The starting design is a nanobody against a retrotransposon gag domain-containing protein from Austropuccinia psidii MF-1, possibly a single domain of it. All structures and binding outcomes here are computed predictions, not measurements.

Target: MDIQNESLSSEKEALKQLPEPSSWPKFSRTGEYDHMELIDYIYGLFIYVPSISDYWITARLNKAFKGHASIWYTKMKQIHGRRNWPWWKSEIIKEDSKGTWI

Starting nanobody: QVQLQESGGGLVQSGGSLRLSCAASRNSANLFLVGWYRQAPGNQRELVASITKDGITDYVDSVKGRFTISRDIAENTVYLQMNSLNPEDTAVYYCKGREIVNRRLYQYWGKGTQVTVSS

Here is the predicted structure of the unmutated complex.
Amino acid sequence: MDIQNESLSSEKEALKQLPEPSSWPKFSRTGEYDHMELIDYIYGLFIYVPSISDYWITARLNKAFKGHASIWYTKMKQIHGRRNWPWWKSEIIKEDSKGTWI
Amino acid sequence: QVQLQESGGGLVQSGGSLRLSCAASRNSANLFLVGWYRQAPGNQRELVASITKDGITDYVDSVKGRFTISRDIAENTVYLQMNSLNPEDTAVYYCKGREIVNRRLYQYWGKGTQVTVSS
Repeated sequence: MDIQNESLSSEKEALKQLPEPSSWPKFSRTGEYDHMELIDYIYGLFIYVPSISDYWITARLNKAFKGHASIWYTKMKQIHGRRNWPWWKSEIIKEDSKGTWI
Repeated sequence: QVQLQESGGGLVQSGGSLRLSCAASRNSANLFLVGWYRQAPGNQRELVASITKDGITDYVDSVKGRFTISRDIAENTVYLQMNSLNPEDTAVYYCKGREIVNRRLYQYWGKGTQVTVSS
């Protein structure tokens, strides 16, 4: 009981220390911040708060895109609905391999 | 600011071993994640191995069983032991450390060290 409550409180405090989603770096088809750096950024969030829900990340994932990549993200969400991070990671890699990005 | 410096790269024959070091300019225990990345000419930089401040490790499949990441908190250093090297491991190897301070994420890259594996 007390151990679980302390663990949940510690993870809750760690979650509050994450950068605001509005301040997340944003991926576009152009620039030096490429799709693999986006994937690596999200990986870091999962590492910092190991108990973070996948949905906490994916519900805010729109904050990680801008420009044409944001348009792509919006279409993918409309077509496929709620998907977990492994699915989004795979789709991001697939889209880059098609040469759709710069 | 944390400065990271890699060392231990060089030329080695196929099947050989190298040990890379990533020395931090201050207490590396505050880095919640340290990773080794590599980049061959014409390729994107890829994560090779990572270690958390609690010592949990992760590896890309192509290096599992051959590479070992470790850290020495007292020396503020993270190591990458690379065994059974082959020419496909040839790349510039970079370390990256991450910390969060007051809701800001800081990333620190080393300058890189060249690893060349001859056939």

Numbering is sequential along each chain, and residues belong to the nanobody unless marked as the target's.

The nanobody sits against a target helix. In CDR1, Phe32 and Leu33 cover target Tyr43, Gly44, Ile47 and Tyr48, while CDR2's Ser50 hydrogen-bonds to that Tyr43. Framework Tyr37 and CDR3's Lys96 and Arg98 converge on target Asp40. Further along CDR3, Ile100 and Leu105 meet target Tyr48 and Tyr41 respectively, and Arg103 reaches target Lys16 through Glu20.

Each candidate is made from, and compared with, the template: the best design so far.

## Candidate 1

Is Leu33 to Gln a predicted downgrade from the template?

Result: No, an upgrade, and it becomes the template. Leucine rests against target Tyr43 and Ile47. Glutamine keeps the Ile47 contact and hydrogen-bonds to the tyrosine, which may explain the gain.

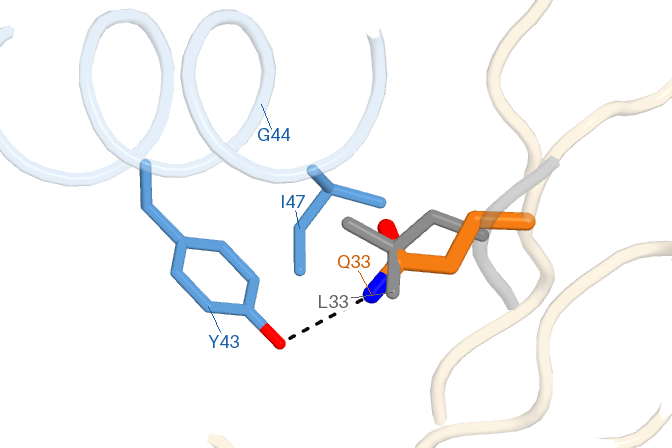
Leu33 to Gln, with the old side chain gray, the new orange, and target Tyr43, Gly44 and Ile47 blue. Dashes in these pictures mark polar contacts in a single prediction; some don't hold up in repeat predictions, and the text doesn't count them.

## Candidate 2

What would you expect Gln33 to Thr to do to binding strength?

Result: Probably weaken it. Threonine, also polar, seems too short: it loses target Tyr43 and Ile47 and finds no lasting partner.

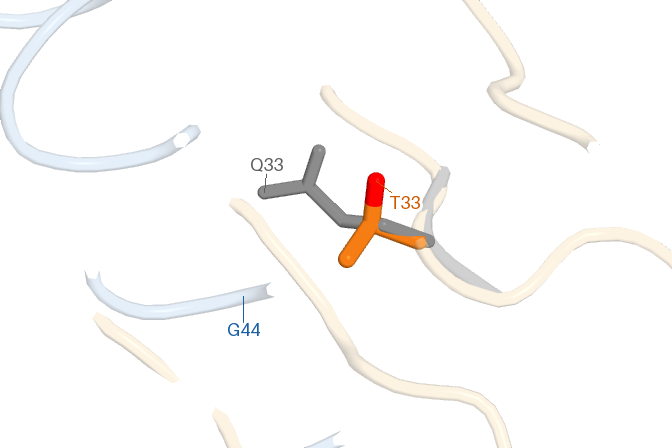
Gln33 to Thr near target Gly44, with the old binder laid onto the new pose.

## Candidate 3

Are Phe32 to Ala, Gln33 to Thr and Ile100 to Val likely to reinforce the interaction?

Result: No, it is predicted to be greatly undermined. Position 32 loses target Ile47 and position 33 its hydrogen bond to target Tyr43, while Val100 keeps target Tyr48. The thinner CDR1 surface is a plausible cause, though the changes come together.

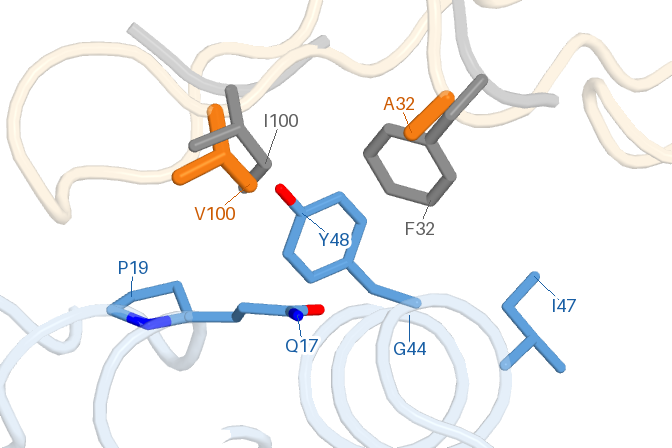
Phe32 to Ala and Ile100 to Val, with target Gln17, Ile47 and Tyr48.

## Candidate 4

Should Phe32 to Tyr, Arg98 to Gln and Arg103 to Pro count as a predicted downgrade?

Result: Yes, a large one, with no reliable placement on the target. The arginines' salt bridges to target Asp40 and Glu20 become impossible, and proline restricts the backbone, but no single change can be blamed.

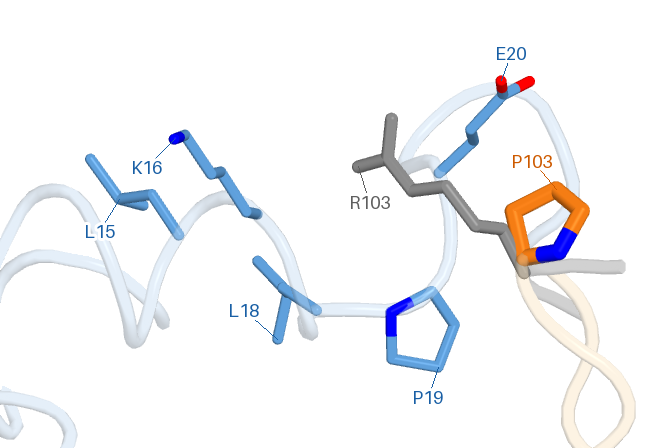
Arg103 to Pro, laid onto the template's pose, with target Leu15 through Glu20.

## Candidate 5

How is Arg104 to Leu, in CDR3, expected to affect binding?

Result: Probably very little, so the template stays. Arginine leans on target Ser23, whereas leucine only grazes it and target Pro19, suggesting a peripheral position.

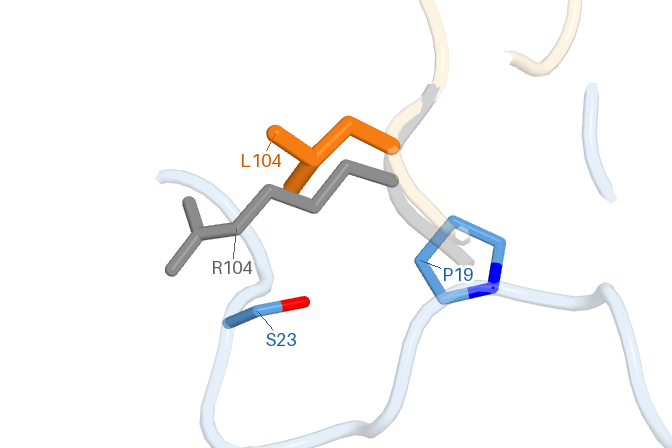
Arg104 to Leu beside target Pro19 and Ser23.

## Candidate 6

Is Asp58 to Tyr, in CDR2, predicted to reinforce the interaction?

Result: No, it is likely left as is. The ring settles against target Tyr43, which aspartate hardly reaches. The pose shifts, however: Phe32 and Gln33 let go of target Ile47, and Gln33 moves its hydrogen bond to the backbone of target Asp40. Gains and losses may cancel.

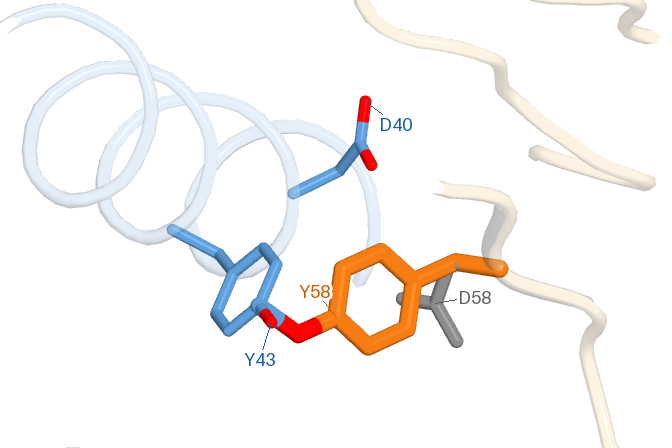
Asp58 to Tyr near target Asp40 and Tyr43, with the old binder laid onto the new pose.

## Candidate 7

Would Arg103 to Ser be a predicted downgrade?

Result: No, essentially a lateral move, and it is not kept. The salt bridge to target Glu20 and hydrogen bonds to the backbone of target Lys16 and Leu18 disappear, leaving a main-chain bond to Glu20. Perhaps water competes well enough for these groups that pairing them earns little.

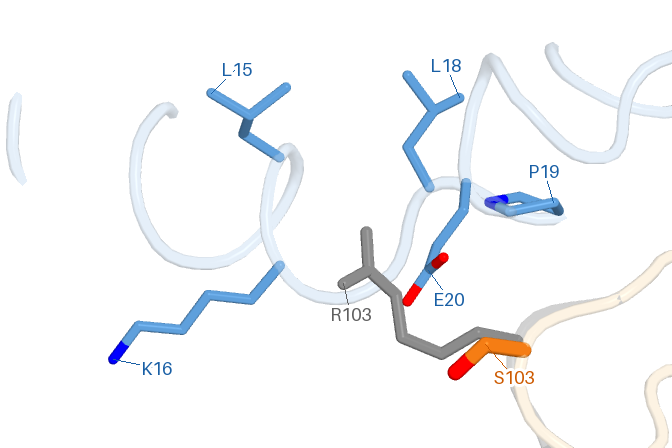
Arg103 to Ser beside target Lys16, Leu18 and Glu20.

## Candidate 8

What do you expect from Ile100 to Phe?

Result: Much weaker predicted binding. Phenylalanine keeps isoleucine's contact with target Tyr48 and adds target Pro19. The contacts do not explain the drop; the ring may be too bulky here.

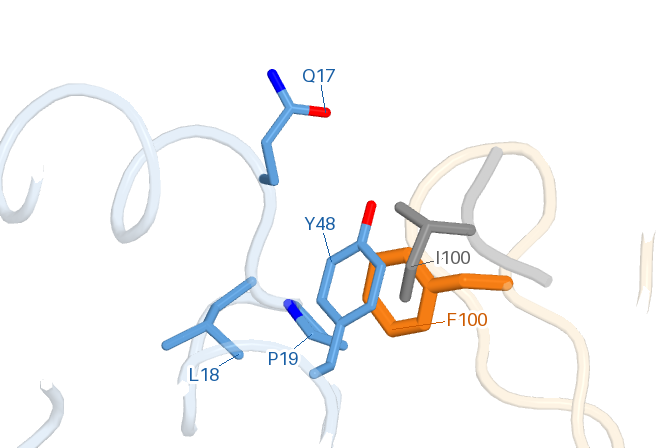
Ile100 to Phe among target Gln17, Pro19 and Tyr48.

## Candidate 9

Is the interaction likely to be reinforced by Phe32 to Ile, Arg98 to Trp and Arg103 to Tyr?

Result: No, it is predicted to suffer badly, and no trustworthy pose emerges. The ring against target Ile47 and Tyr48 goes along with both arginines' charges, so their effects cannot be separated.

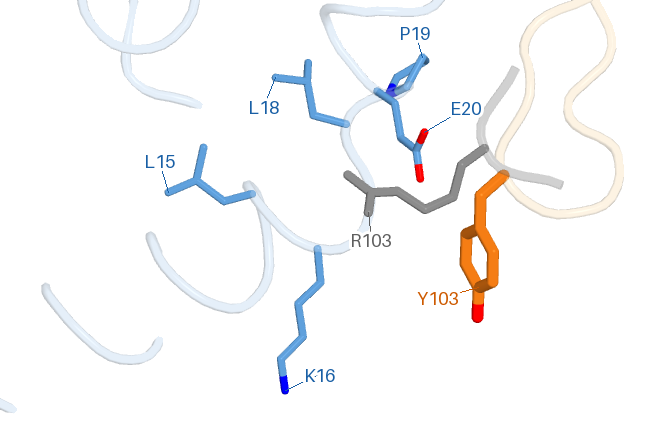
Arg103 to Tyr, laid onto the template's pose, with target Leu15 through Glu20.

## Candidate 10

Are Arg98 to Glu, Arg104 to Ser and Leu105 to Tyr a predicted downgrade?

Result: Yes, a large one. Glu98 scarcely meets target Asp40, where arginine forms a salt bridge, and repulsion between the acids may contribute. Tyr105 keeps target Tyr41 but loses target Pro19 and Gly44, while Ser104 merely brushes that proline.

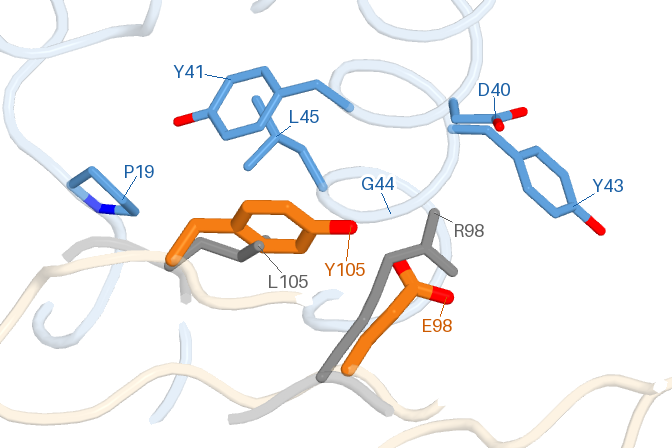
Leu105 to Tyr and Arg98 to Glu, with target Pro19, Asp40, Tyr41 and Gly44.

## Candidate 11

What is Phe32 to Thr expected to do to binding?

Result: Probably weaken it greatly. Threonine retains target Tyr48 but loses target Ile47. This lone change suggests that the broad phenyl ring matters for covering that hydrophobic patch.

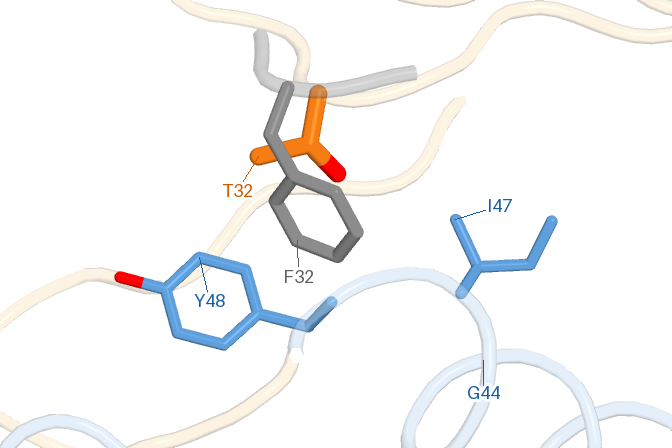
Phe32 to Thr facing target Gly44, Ile47 and Tyr48.

## Candidate 12

Do Ser28 to Ile, Gln33 to Leu and Lys53 to Arg seem likely to reinforce the interaction?

Result: No, it is likely undermined. Positions 28 (CDR1) and 53 (CDR2) have no stable target contact before or after. Leu33 trades the hydrogen bond to target Tyr43 for packing, and Arg98 and framework Leu47 slip off that ring. This fits candidate 1, without isolating the cause.

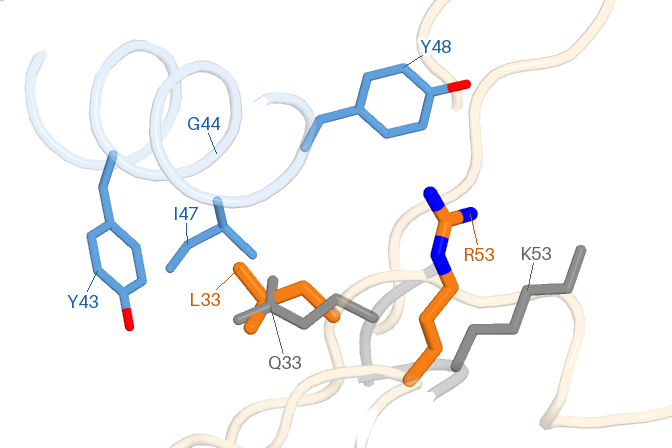
Gln33 to Leu and Lys53 to Arg, with target Tyr43, Ile47 and Tyr48.

## Candidate 13

Should Arg98 to Trp be considered a predicted downgrade?

Result: No, an upgrade, and the new template. Tryptophan gives up the salt bridge to target Asp40 but still hydrogen-bonds to its backbone, and lies against Asp40 and target Tyr43. A broad ring with a hydrogen-bond donor apparently outweighs the charge, perhaps because Lys96 still pairs with the acid. Candidate 9 therefore probably suffers from its other changes or their combination.

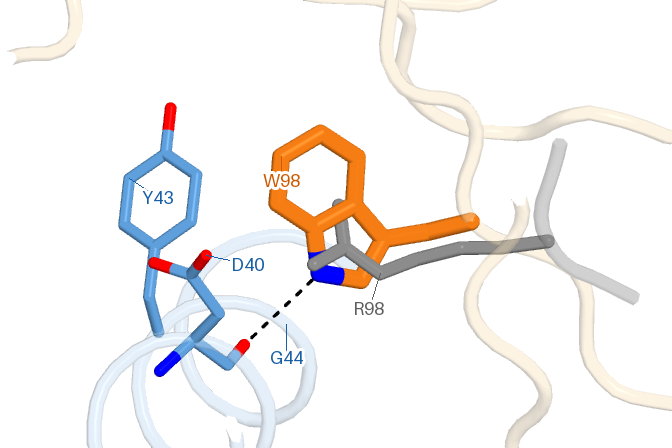
Arg98 to Trp against target Asp40, Tyr43 and Gly44.

## Candidate 14

How would you expect Lys96 to Val, Ile100 to Leu and Arg103 to Ala to affect binding?

Result: Probably weaken it greatly; the pose is left uncertain. With Trp98 in place, removing Lys96 strips target Asp40 of its remaining salt-bridge partner. That is a reasonable suspect, but the changes facing target Tyr48 and Glu20 could contribute.

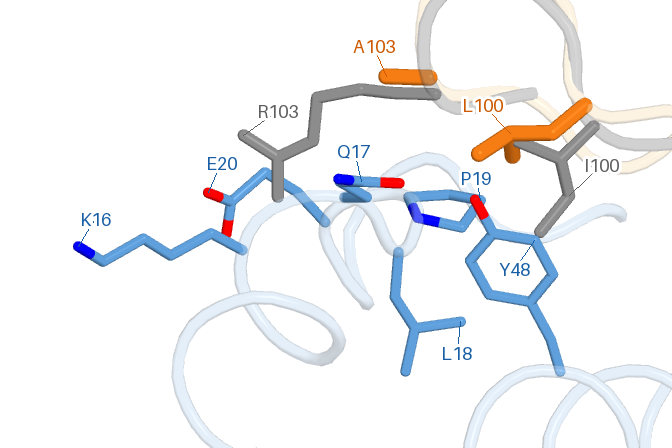
Arg103 to Ala and Ile100 to Leu, with target Gln17, Glu20 and Tyr48.

## Candidate 15

Are Asn30 to Ser, Gln33 to Leu and Arg104 to Leu likely to reinforce the interaction?

Result: Yes, it is likely reinforced, and all three enter the template. Position 30, in CDR1, holds no steady contact, and position 104 still just skims target Pro19 and Ser23. Leu33 keeps the packing on target Tyr43 and Ile47 without the hydrogen bond. These contacts leave the gain unexplained, though the preference at 33 may depend on its surroundings, which now include Trp98.

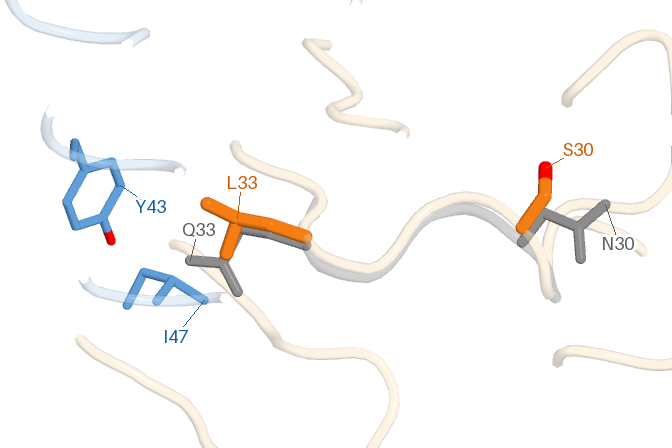
Gln33 to Leu and Asn30 to Ser, with target Tyr43 and Ile47.

## Candidate 16

Would Phe32 to Ser, Trp98 to Leu and Leu104 to Tyr be a predicted downgrade?

Result: Yes, a large one, with no dependable pose. Removing both rings from the target helix, between Asp40 and Tyr48, plausibly matters more than the peripheral change at 104.

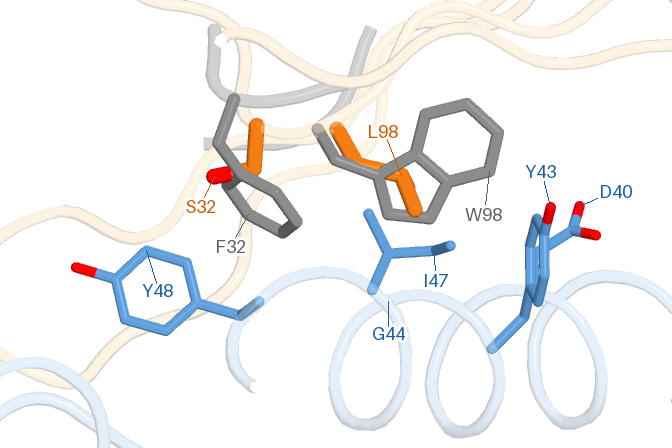
Phe32 to Ser and Trp98 to Leu, with target Asp40, Tyr43, Ile47 and Tyr48.

## Candidate 17

What should Ile100 to Val do to predicted binding?

Result: Probably nothing, and isoleucine stays. Valine has the same branching and still touches target Gln17 and Tyr48, so the extra carbon seems dispensable.

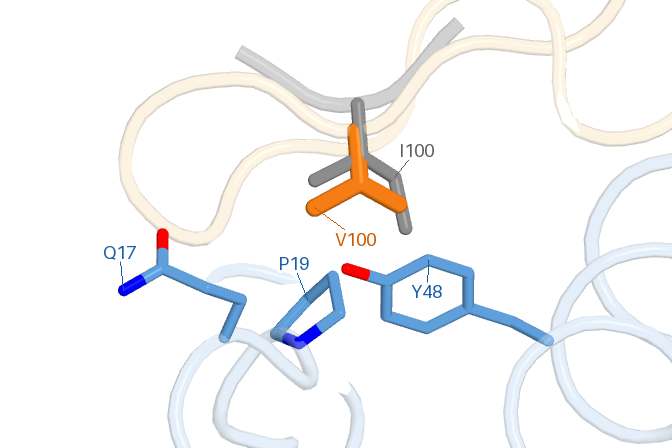
Ile100 to Val beside target Gln17, Pro19 and Tyr48.

## Candidate 18

Is Leu33 to Ala likely to reinforce the interaction?

Result: No, it is likely undermined. Alanine keeps target Ile47 but, like threonine, seems too short for target Tyr43. Lys96 also loses a salt bridge to target Glu37.

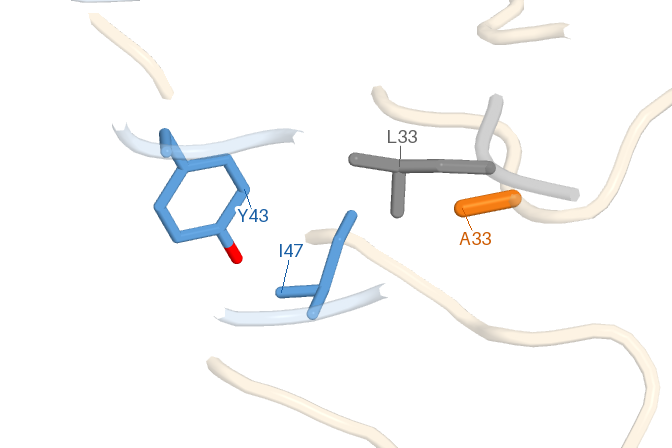
Leu33 to Ala facing target Tyr43 and Ile47.

## The overall best

Candidate 15 is predicted to bind far better than the start, with a confidently modelled interface. It carries Asn30 to Ser, Arg98 to Trp and Arg104 to Leu, with position 33 back at leucine.

Final nanobody: QVQLQESGGGLVQSGGSLRLSCAASRNSASLFLVGWYRQAPGNQRELVASITKDGITDYVDSVKGRFTISRDIAENTVYLQMNSLNPEDTAVYYCKGWEIVNRLLYQYWGKGTQVTVSS

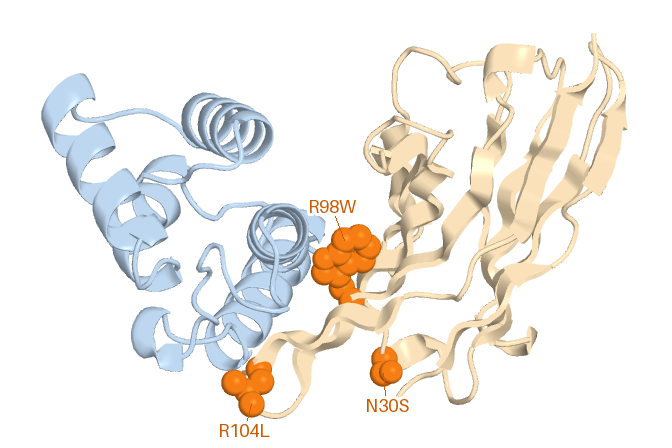
The final complex, target pale blue and nanobody pale orange, with side chains that differ from the start as orange spheres.

## What the target wants

The predictions favor covering the target helix from Asp40 to Tyr48. That means phenylalanine at 32 over target Ile47 and Tyr48, leucine or glutamine at 33 to reach target Tyr43, and tryptophan at 98 against target Asp40 and Tyr43. Position 100 suits compact isoleucine or valine.

Target Glu37 and Asp40 are met by Lys96 and by hydrogen bonds from Tyr37, Gln107 and Trp109. These, along with Leu105 on target Tyr41, look worth keeping, though none is tested alone. Positions 58, 103 and 104 each tolerate the single change tried.

The predictions argue against small residues at 32 or 33, phenylalanine at 100 and, less certainly, an acid at 98 or the loss of Lys96.